# Designing an antibody Fv against toxin Y4kP

The target is the bacterial toxin Y4kP, possibly just one domain of it. The binding site is mostly a helical face that mixes leucines with charged and polar side chains, bordered by strand and loop residues. All structures and binding outcomes here are computed, and none has been measured.

Target sequence: MKLRWTKRALAEIDAIFAYVSTDSPTAAERLALLIETKVQSLLDHPNLGRPGRVDGTREFVVTGTPYILPYRVRNGRVEILAVLHASQQWPDQL

Starting Fv: VH: EVQLVESGGGLVQPGKSLKLSCEASGFDLEDYAMHWVRQAPGRGLESVAYISAGGRFIKYADAVKGRFTVSRDNAKNLLFLQMNILKSEDTAMYYCARFDGALAYWGQGTMVTVSS VL: DIQMTQSPSSLPASLGDRVTINCQASQDLIDELNWYQQKPGKAPKLLIYYANNLDDGVPSRFSGSGSGRDSSFTISSLESEDIGSYYCQQGFNHPFTFGPGTKLEIK

Structure prediction before any mutation:
Amino acid sequence: MKLRWTKRALAEIDAIFAYVSTDSPTAAERLALLIETKVQSLLDHPNLGRPGRVDGTREFVVTGTPYILPYRVRNGRVEILAVLHASQQWPDQL
Amino acid sequence: EVQLVESGGGLVQPGKSLKLSCEASGFDLEDYAMHWVRQAPGRGLESVAYISAGGRFIKYADAVKGRFTVSRDNAKNLLFLQMNILKSEDTAMYYCARFDGALAYWGQGTMVTVSS
Amino acid sequence: DIQMTQSPSSLPASLGDRVTINCQASQDLIDELNWYQQKPGKAPKLLIYYANNLDDGVPSRFSGSGSGRDSSFTISSLESEDIGSYYCQQGFNHPFTFGPGTKLEIK
């Protein structure tokens, strides 16, 4: 199984890291490592996330953070579609 | 089939160096984070080193920081542990393991004995 | 670092017994806890991931439960092949620390 981040997901994660880094570069680095580490679980366990609010997607909660990763499994790949804060309004389309 | 094979262990004197290798087969190493885990004789499991799939993130146990270096050659499906300034407390079986939220695939280990 | 403890450290039991091993963490893990079996002279083998999911090929007599700081591992009916050491491991935050182990023996 291979991992892929969409352009949207990459932009969202970069914005989060930039925001956190304003207050603490060390906290941003720890957050980046934690997200990268936890998403690895989907490579062997692609159904760990709950069924998503958008049809054909699942949602992976990044434990220890307020972030949720909507994703889908296609053609031997886990595709991270977005990076959403748990308190954010959910988008209509992914 | 996923397989991990460690090599490079042996008997070595304190203060010397040793380089361990882990050869992966049945999967592309570049897709997975990897761990080195050790176990002293008669003792429990201890994490030694972590390296992310791309090699960007590396973590070490405090006991080995500054002495051990983990690295990977993804094109050759090889993982390495360079162990410098070896001490008697480094005597252990050394395992490489594939990380995917848990350690589901382990090698059989290579024994490192540090003795005067 | 997240500190892990296990109880008991040594567990003599009879064939057919229900066996329970406990694991405690110094902080809330939610469900990020794994269980491993290590038979003498062998590499560890993953049994349970994310607190209560059996790895492929693991017999159904093994189970895990708990969340937060307290987790447990149960063998519903002990078999002779279950002899070995059992380790919990937290996967919540680096470094991913192991419990000290529980040695399971047939008495």

Numbering is sequential along each chain rather than following an antibody scheme. Binder residues are marked heavy or light, and all others belong to the target.

In the starting model, heavy CDR2 lies against L33, E36 and T37, heavy CDR3 meets T37, Q40 and D44, and heavy CDR1 reaches K2. The light chain covers K38, H45, L48 and T63. This design is the current lead until a trial improves on it.

## Trial 1: heavy D28→G, D100→Y and G101→S

These three changes rank worse than the start and are dropped. Heavy D28 forms a salt bridge with K2, which glycine cannot do, while heavy D100 and G101 sit by D44 and S41. The variant has no reliably predicted placement, so lost charge pairing and a crowded loop are only possible explanations.

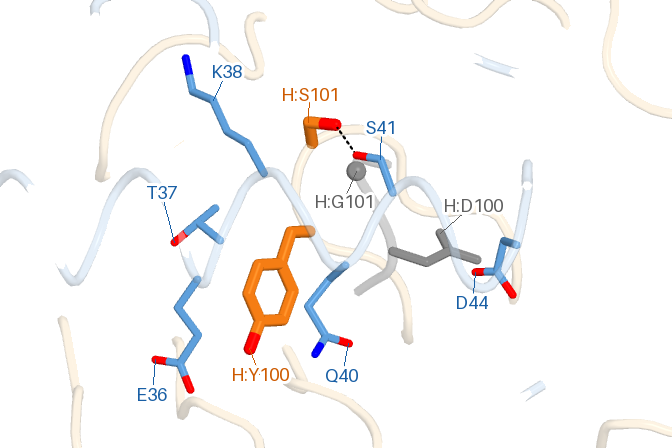
Heavy D100→Y and G101→S near target Q40, S41 and D44, with old side chains in gray, new ones in orange and target residues in blue. The close-ups each come from a single predicted structure, whose polar contacts are dashed; some don't hold up in repeat predictions, and the text doesn't count them.

## Trial 2: heavy D31→M and light F92→L

Predicted binding is far weaker with this pair, so the start remains the current lead. Methionine cannot reproduce the salt bridge from heavy D31 to K2, and leucine removes the light F92 ring that rests against T63 and G64. Either could matter, but the modelled complex is again too uncertain to show the new contacts.

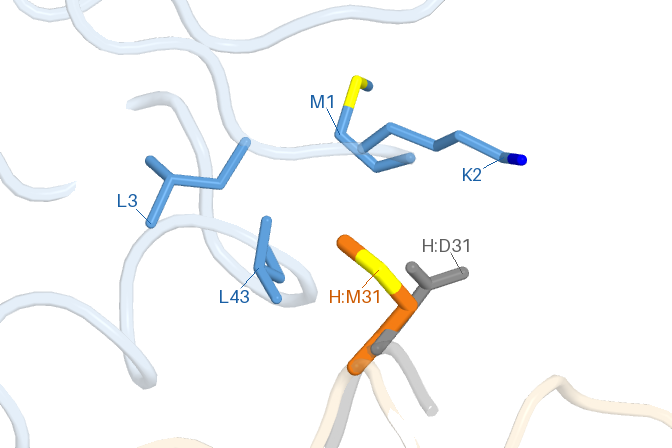
Heavy D31→M with target M1, K2 and L43.

## Trial 3: heavy Y50→W

Tryptophan at heavy 50 comes out ahead in the prediction and is carried forward. The tyrosine hydrogen-bonds to E36 and T37, whereas the larger ring lies against L33 and T37, and heavy K59 leaves L33. Elsewhere, heavy Y32 gains a hydrogen bond to the M1 backbone, heavy D100 bonds to H45, and heavy A33 meets Q40. The benefit could come from covering the leucine or from these wider adjustments.

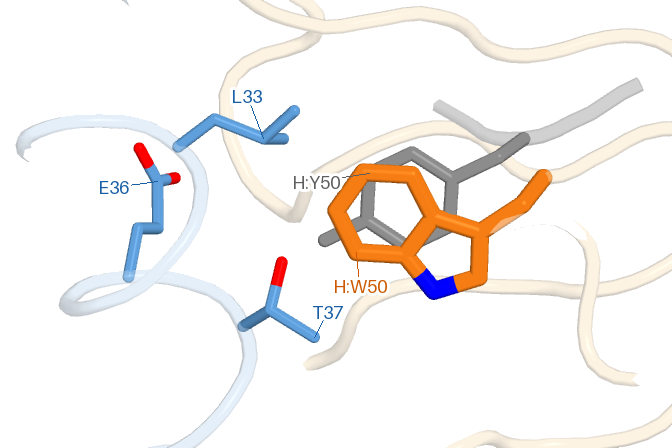
Heavy Y50→W beside target L33, E36 and T37.

## Trial 4: heavy F99→G and D100→S, light H94→Q

The calculation favors this set, and all three changes join the current lead. Heavy D100 holds a negative charge close to the likewise negative D44. Its serine replacement hydrogen-bonds to the T37 backbone and sits against Q40.

Heavy G99 gives up the ring's packing against T37 and Q40, and light Q94 only grazes T37, where histidine made a hydrogen bond. Meanwhile, heavy A104 reaches D44, and light D55 replaces light Y49 in bonding to H45. Relief of charge repulsion is a plausible reason for the gain, though no change is tested alone.

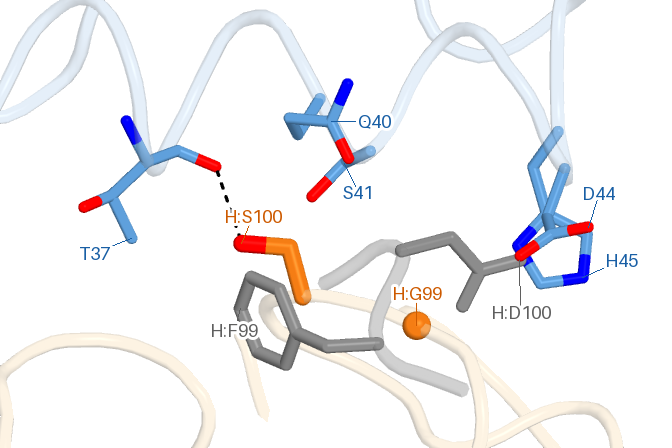
Heavy D100→S and F99→G with target T37, Q40 and D44.

## Trial 5: heavy G101→T and light D55→E

This pair ranks better, and both changes are kept. Glycine at heavy 101 hardly reaches S41, but threonine supplies a hydroxyl and hydrogen-bonds to it. Light E55 preserves the bond to H45, the light G91 backbone gains one to K38, and heavy Y32 settles against D44. The added polar contacts may explain the improvement, but the credit belongs to the pair.

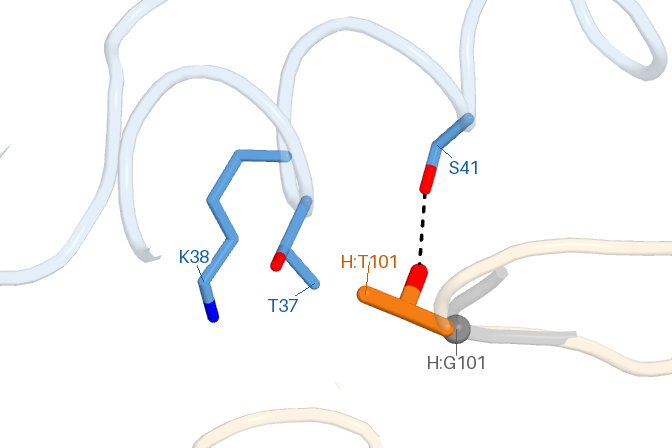
Heavy G101→T near target T37, K38 and S41.

## Trial 6: heavy A53→H, light I30→S and D31→N

Predicted binding is about the same with these changes, so the current lead stands. Heavy H53 hydrogen-bonds to E36 and presses against E36 and Q40, which alanine only brushes. Light S30 loses most of isoleucine's contact with T63, and light 31 has no stable contact in either form. A gain and a loss might cancel, or neither may matter much.

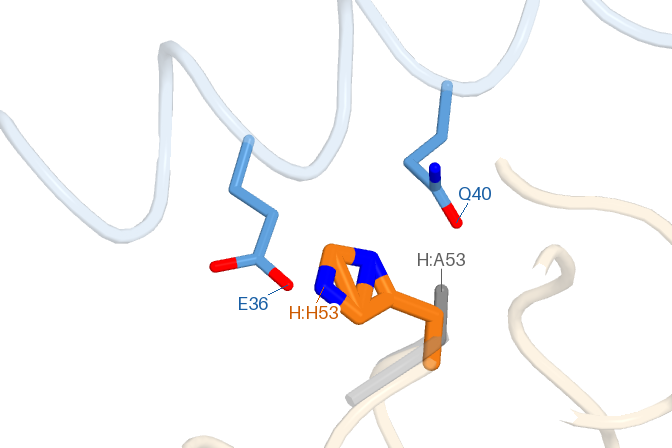
Heavy A53→H facing target E36 and Q40.

## Trial 7: heavy A53→H and G55→S

This pairing also ranks about level and is not kept. Heavy H53 makes the same contacts with E36 and Q40, while neither residue at heavy 55 steadily engages the target. Because light I30 is intact this time, cancellation looks less likely in the previous trial. The histidine's extra contacts seem to add little.

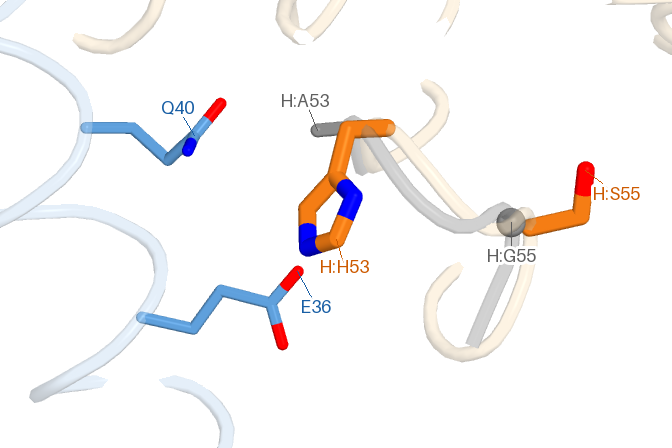
Heavy A53→H and G55→S with target E36 and Q40.

## Trial 8: heavy F57→M and light F92→M

The two methionines come out behind in the prediction. Heavy F57 spans E29, A32, L33 and E36, but methionine reaches only L33 and E36, and heavy W50 loses T37. Light M92 retains both the backbone bond to K38 and the contact with T63. That points toward reduced coverage of the helix as the cost, without proving it.

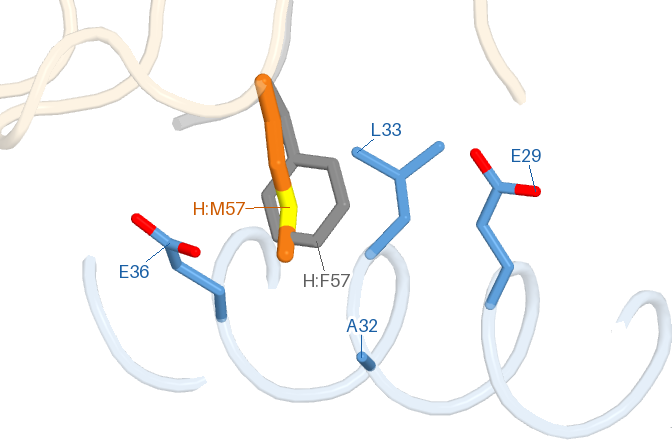
Heavy F57→M alongside target E29, A32, L33 and E36.

## Trial 9: heavy Y105→W

Tryptophan at heavy 105 leaves the ranking essentially unchanged and is not adopted. Both rings merely skim D44, so a larger aromatic appears to have little to work with at this edge of the interface.

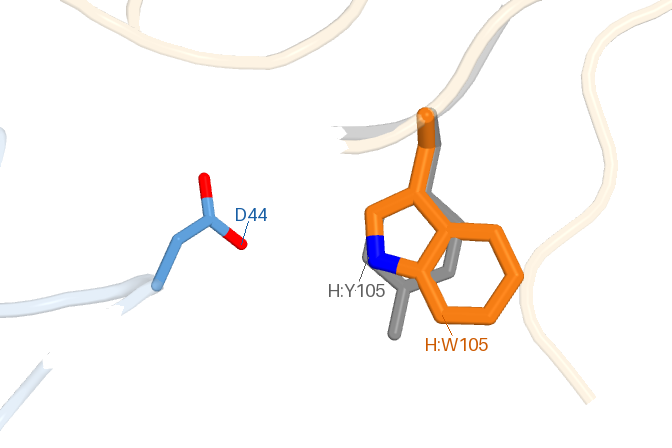
Heavy Y105→W near target D44.

## Trial 10: heavy A104→S and light Y49→D

The calculation strongly disfavors these two changes. Light Y49, a framework residue, covers H45 and L48. Aspartate hydrogen-bonds to H45 but no longer reaches the leucine. Heavy S104 largely loses alanine's contact with D44, and heavy S100 switches its bond from the T37 backbone to S41. New polar contacts apparently fail to make up for the lost packing.

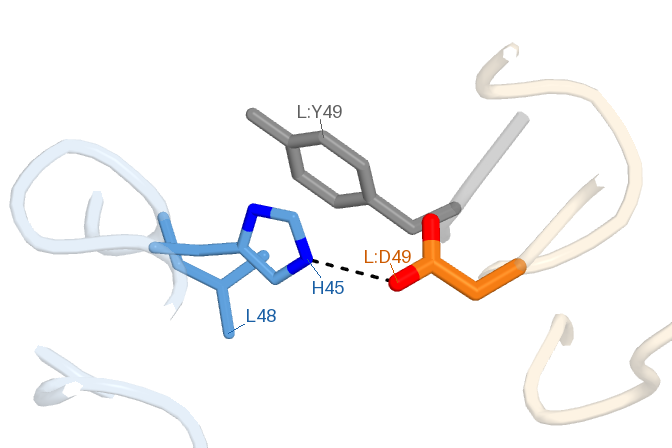
Light Y49→D with target H45 and L48.

## Trial 11: heavy F57→H, K59→M and R98→H

By the model, this variant is far less likely to bind than the current lead. Heavy R98 forms a salt bridge with D44, which the shorter, mostly neutral histidine scarcely reaches. Heavy H57 keeps L33 and bonds to E36 but gives up E29 and A32. Heavy K59 is back against L33 in the current lead, and methionine loses that contact. A new salt bridge from heavy E30 to K2 does not rescue the combination.

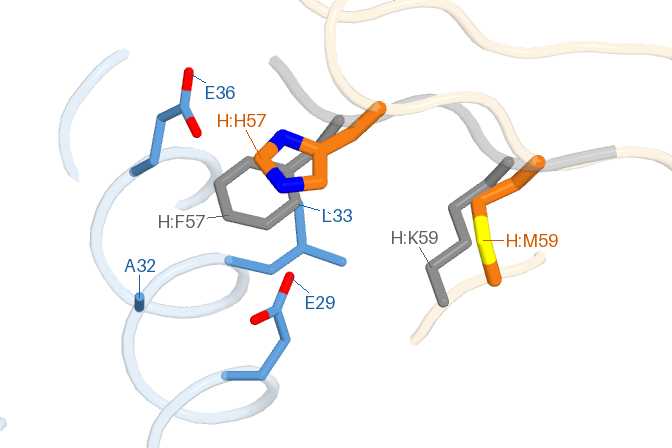
Heavy F57→H and K59→M near target E29, A32, L33 and E36.

## Trial 12: heavy F57→H, G99→E and Y105→V

Together these rank far worse. Heavy H57 holds only L33, and heavy V105 loses tyrosine's faint contact with D44. Heavy E99 hydrogen-bonds to Q40, but it puts an acid where glycine lay close to D44. Heavy S100 changes partners, and heavy Y32 loses M1 and D44. Renewed repulsion and poorer helix coverage are both reasonable suspects.

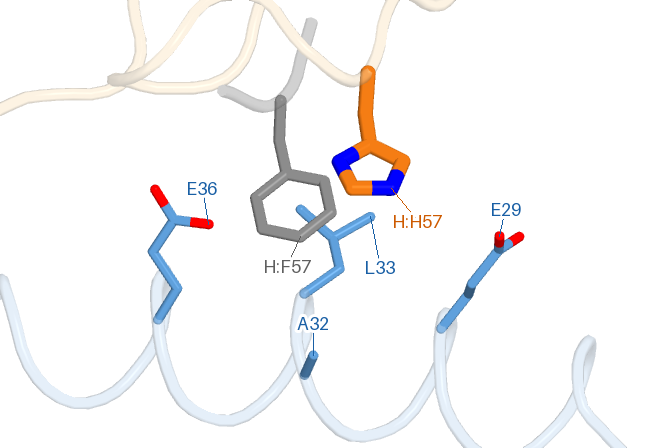
Heavy F57→H with target E29, A32, L33 and E36.

## Trial 13: heavy F57→Y, S100→Y and Y105→A

Predicted binding is weaker with this set. Heavy Y57 contacts L33 and T37 and bonds to E36, leaving E29 and A32. Heavy Y100 bonds to T37 and leans against T37 and K38 instead of Q40, while heavy A105 is out of steady contact. K38 loses its packing with light E32 and its bond to light G91, suggesting that bulk at heavy 100 disturbs the light chain's hold.

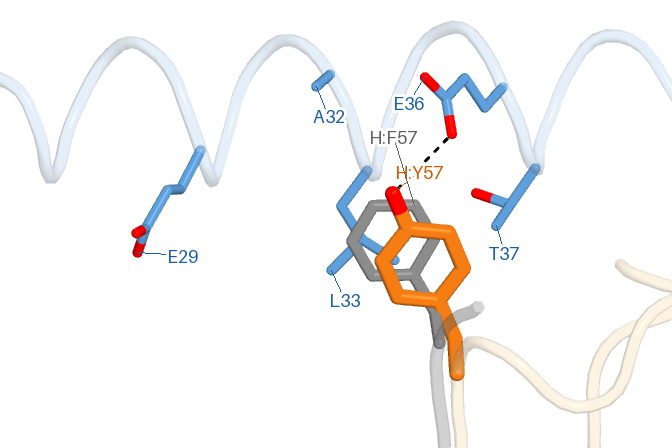
Heavy F57→Y beside target L33, E36 and T37.

## Trial 14: heavy W50→Y

Restoring tyrosine at heavy 50 makes little difference to the prediction, so tryptophan stays. Packing against L33 and T37 is exchanged for a hydrogen bond to T37. The advantage seen in trial 3 therefore seems to depend on context, perhaps fading once heavy CDR3 has changed.

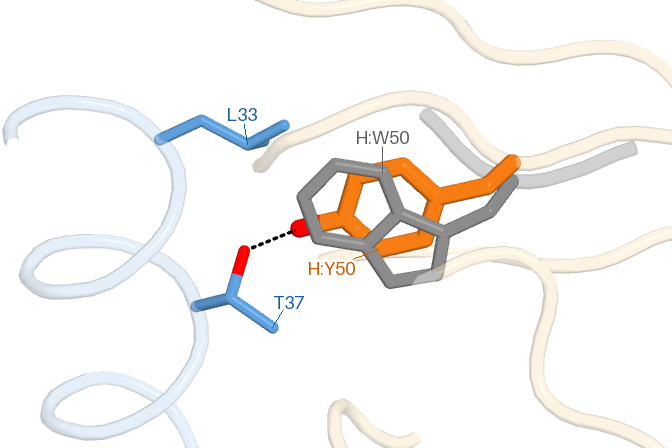
Heavy W50→Y with target L33 and T37.

## Trial 15: heavy A104→F and light Y50→E

This pair falls far behind in the prediction. The contacts do not explain why: heavy F104 keeps D44 and adds H45, and light E50 still touches L48. A charge beside leucine could be costly, as could a ring in alanine's space, but the trial cannot separate them.

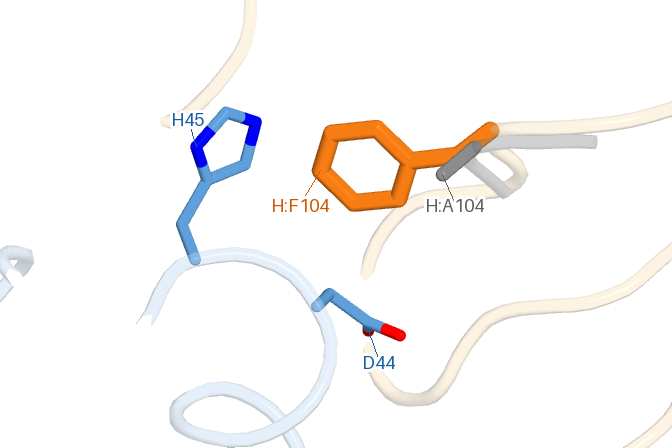
Heavy A104→F near target D44 and H45.

## Trial 16: heavy A33→G and F57→W, light I30→K

These changes roughly tie with the current lead and are not kept. Heavy W57 covers the same stretch as phenylalanine and adds a hydrogen bond to E36, though heavy W50 loses T37. Heavy G33 grazes Q40 as alanine does, and light K30 maintains the T63 contact. Largely preserved packing fits the even result.

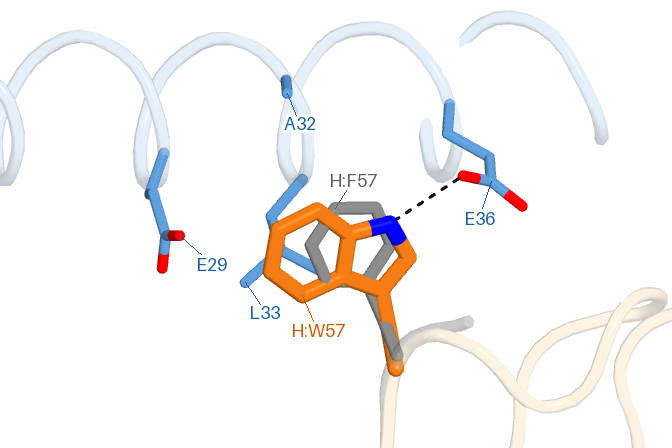
Heavy F57→W against target E29, A32, L33 and E36.

## The final design

The best design overall is the one from trial 5, which ranks far better than the start and has a confidently predicted interface. It carries heavy Y50→W, F99→G, D100→S and G101→T, plus light D55→E and H94→Q.

Final Fv: VH: EVQLVESGGGLVQPGKSLKLSCEASGFDLEDYAMHWVRQAPGRGLESVAWISAGGRFIKYADAVKGRFTVSRDNAKNLLFLQMNILKSEDTAMYYCARGSTALAYWGQGTMVTVSS VL: DIQMTQSPSSLPASLGDRVTINCQASQDLIDELNWYQQKPGKAPKLLIYYANNLEDGVPSRFSGSGSGRDSSFTISSLESEDIGSYYCQQGFNQPFTFGPGTKLEIK

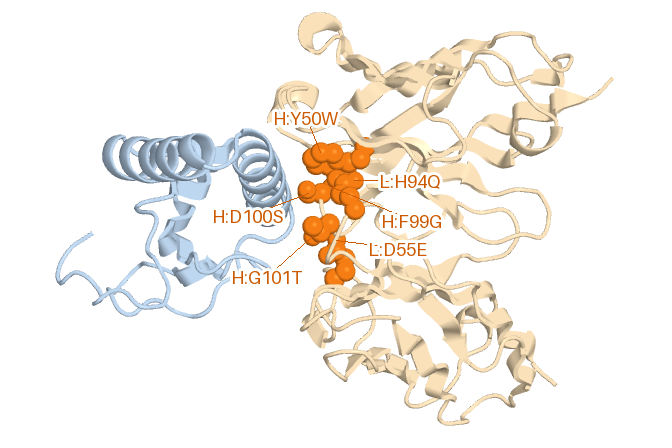
The final complex, with the target in pale blue, the binder in pale orange and side chains that differ from the start as orange spheres.

## What this target wants from a binder

The predictions favor aromatic cover over the target's leucines. Heavy 57 suits phenylalanine and appears to tolerate tryptophan, both spanning E29, A32, L33 and E36. Heavy 50 accepts tryptophan or tyrosine in the final setting, and light Y49 and Y50 cover L48.

They also favor complementary charges: heavy D28 and D31 at K2, heavy R98 at D44, and light E32 at K38, although that last pairing is never varied. In heavy CDR3, the preferred combination is small and neutral, with glycine at 99, serine and threonine at 100 and 101 bonding to T37 and S41, and alanine at 104.

The disfavored designs remove salt bridges, put an acid near D44 or in place of light Y49 or Y50, add bulk at heavy 100 or 104, or reduce coverage by heavy 57. These lessons come from combined changes, so each remains an inference. Extra contacts at heavy 53 and a larger ring at heavy 105 bring no clear predicted benefit.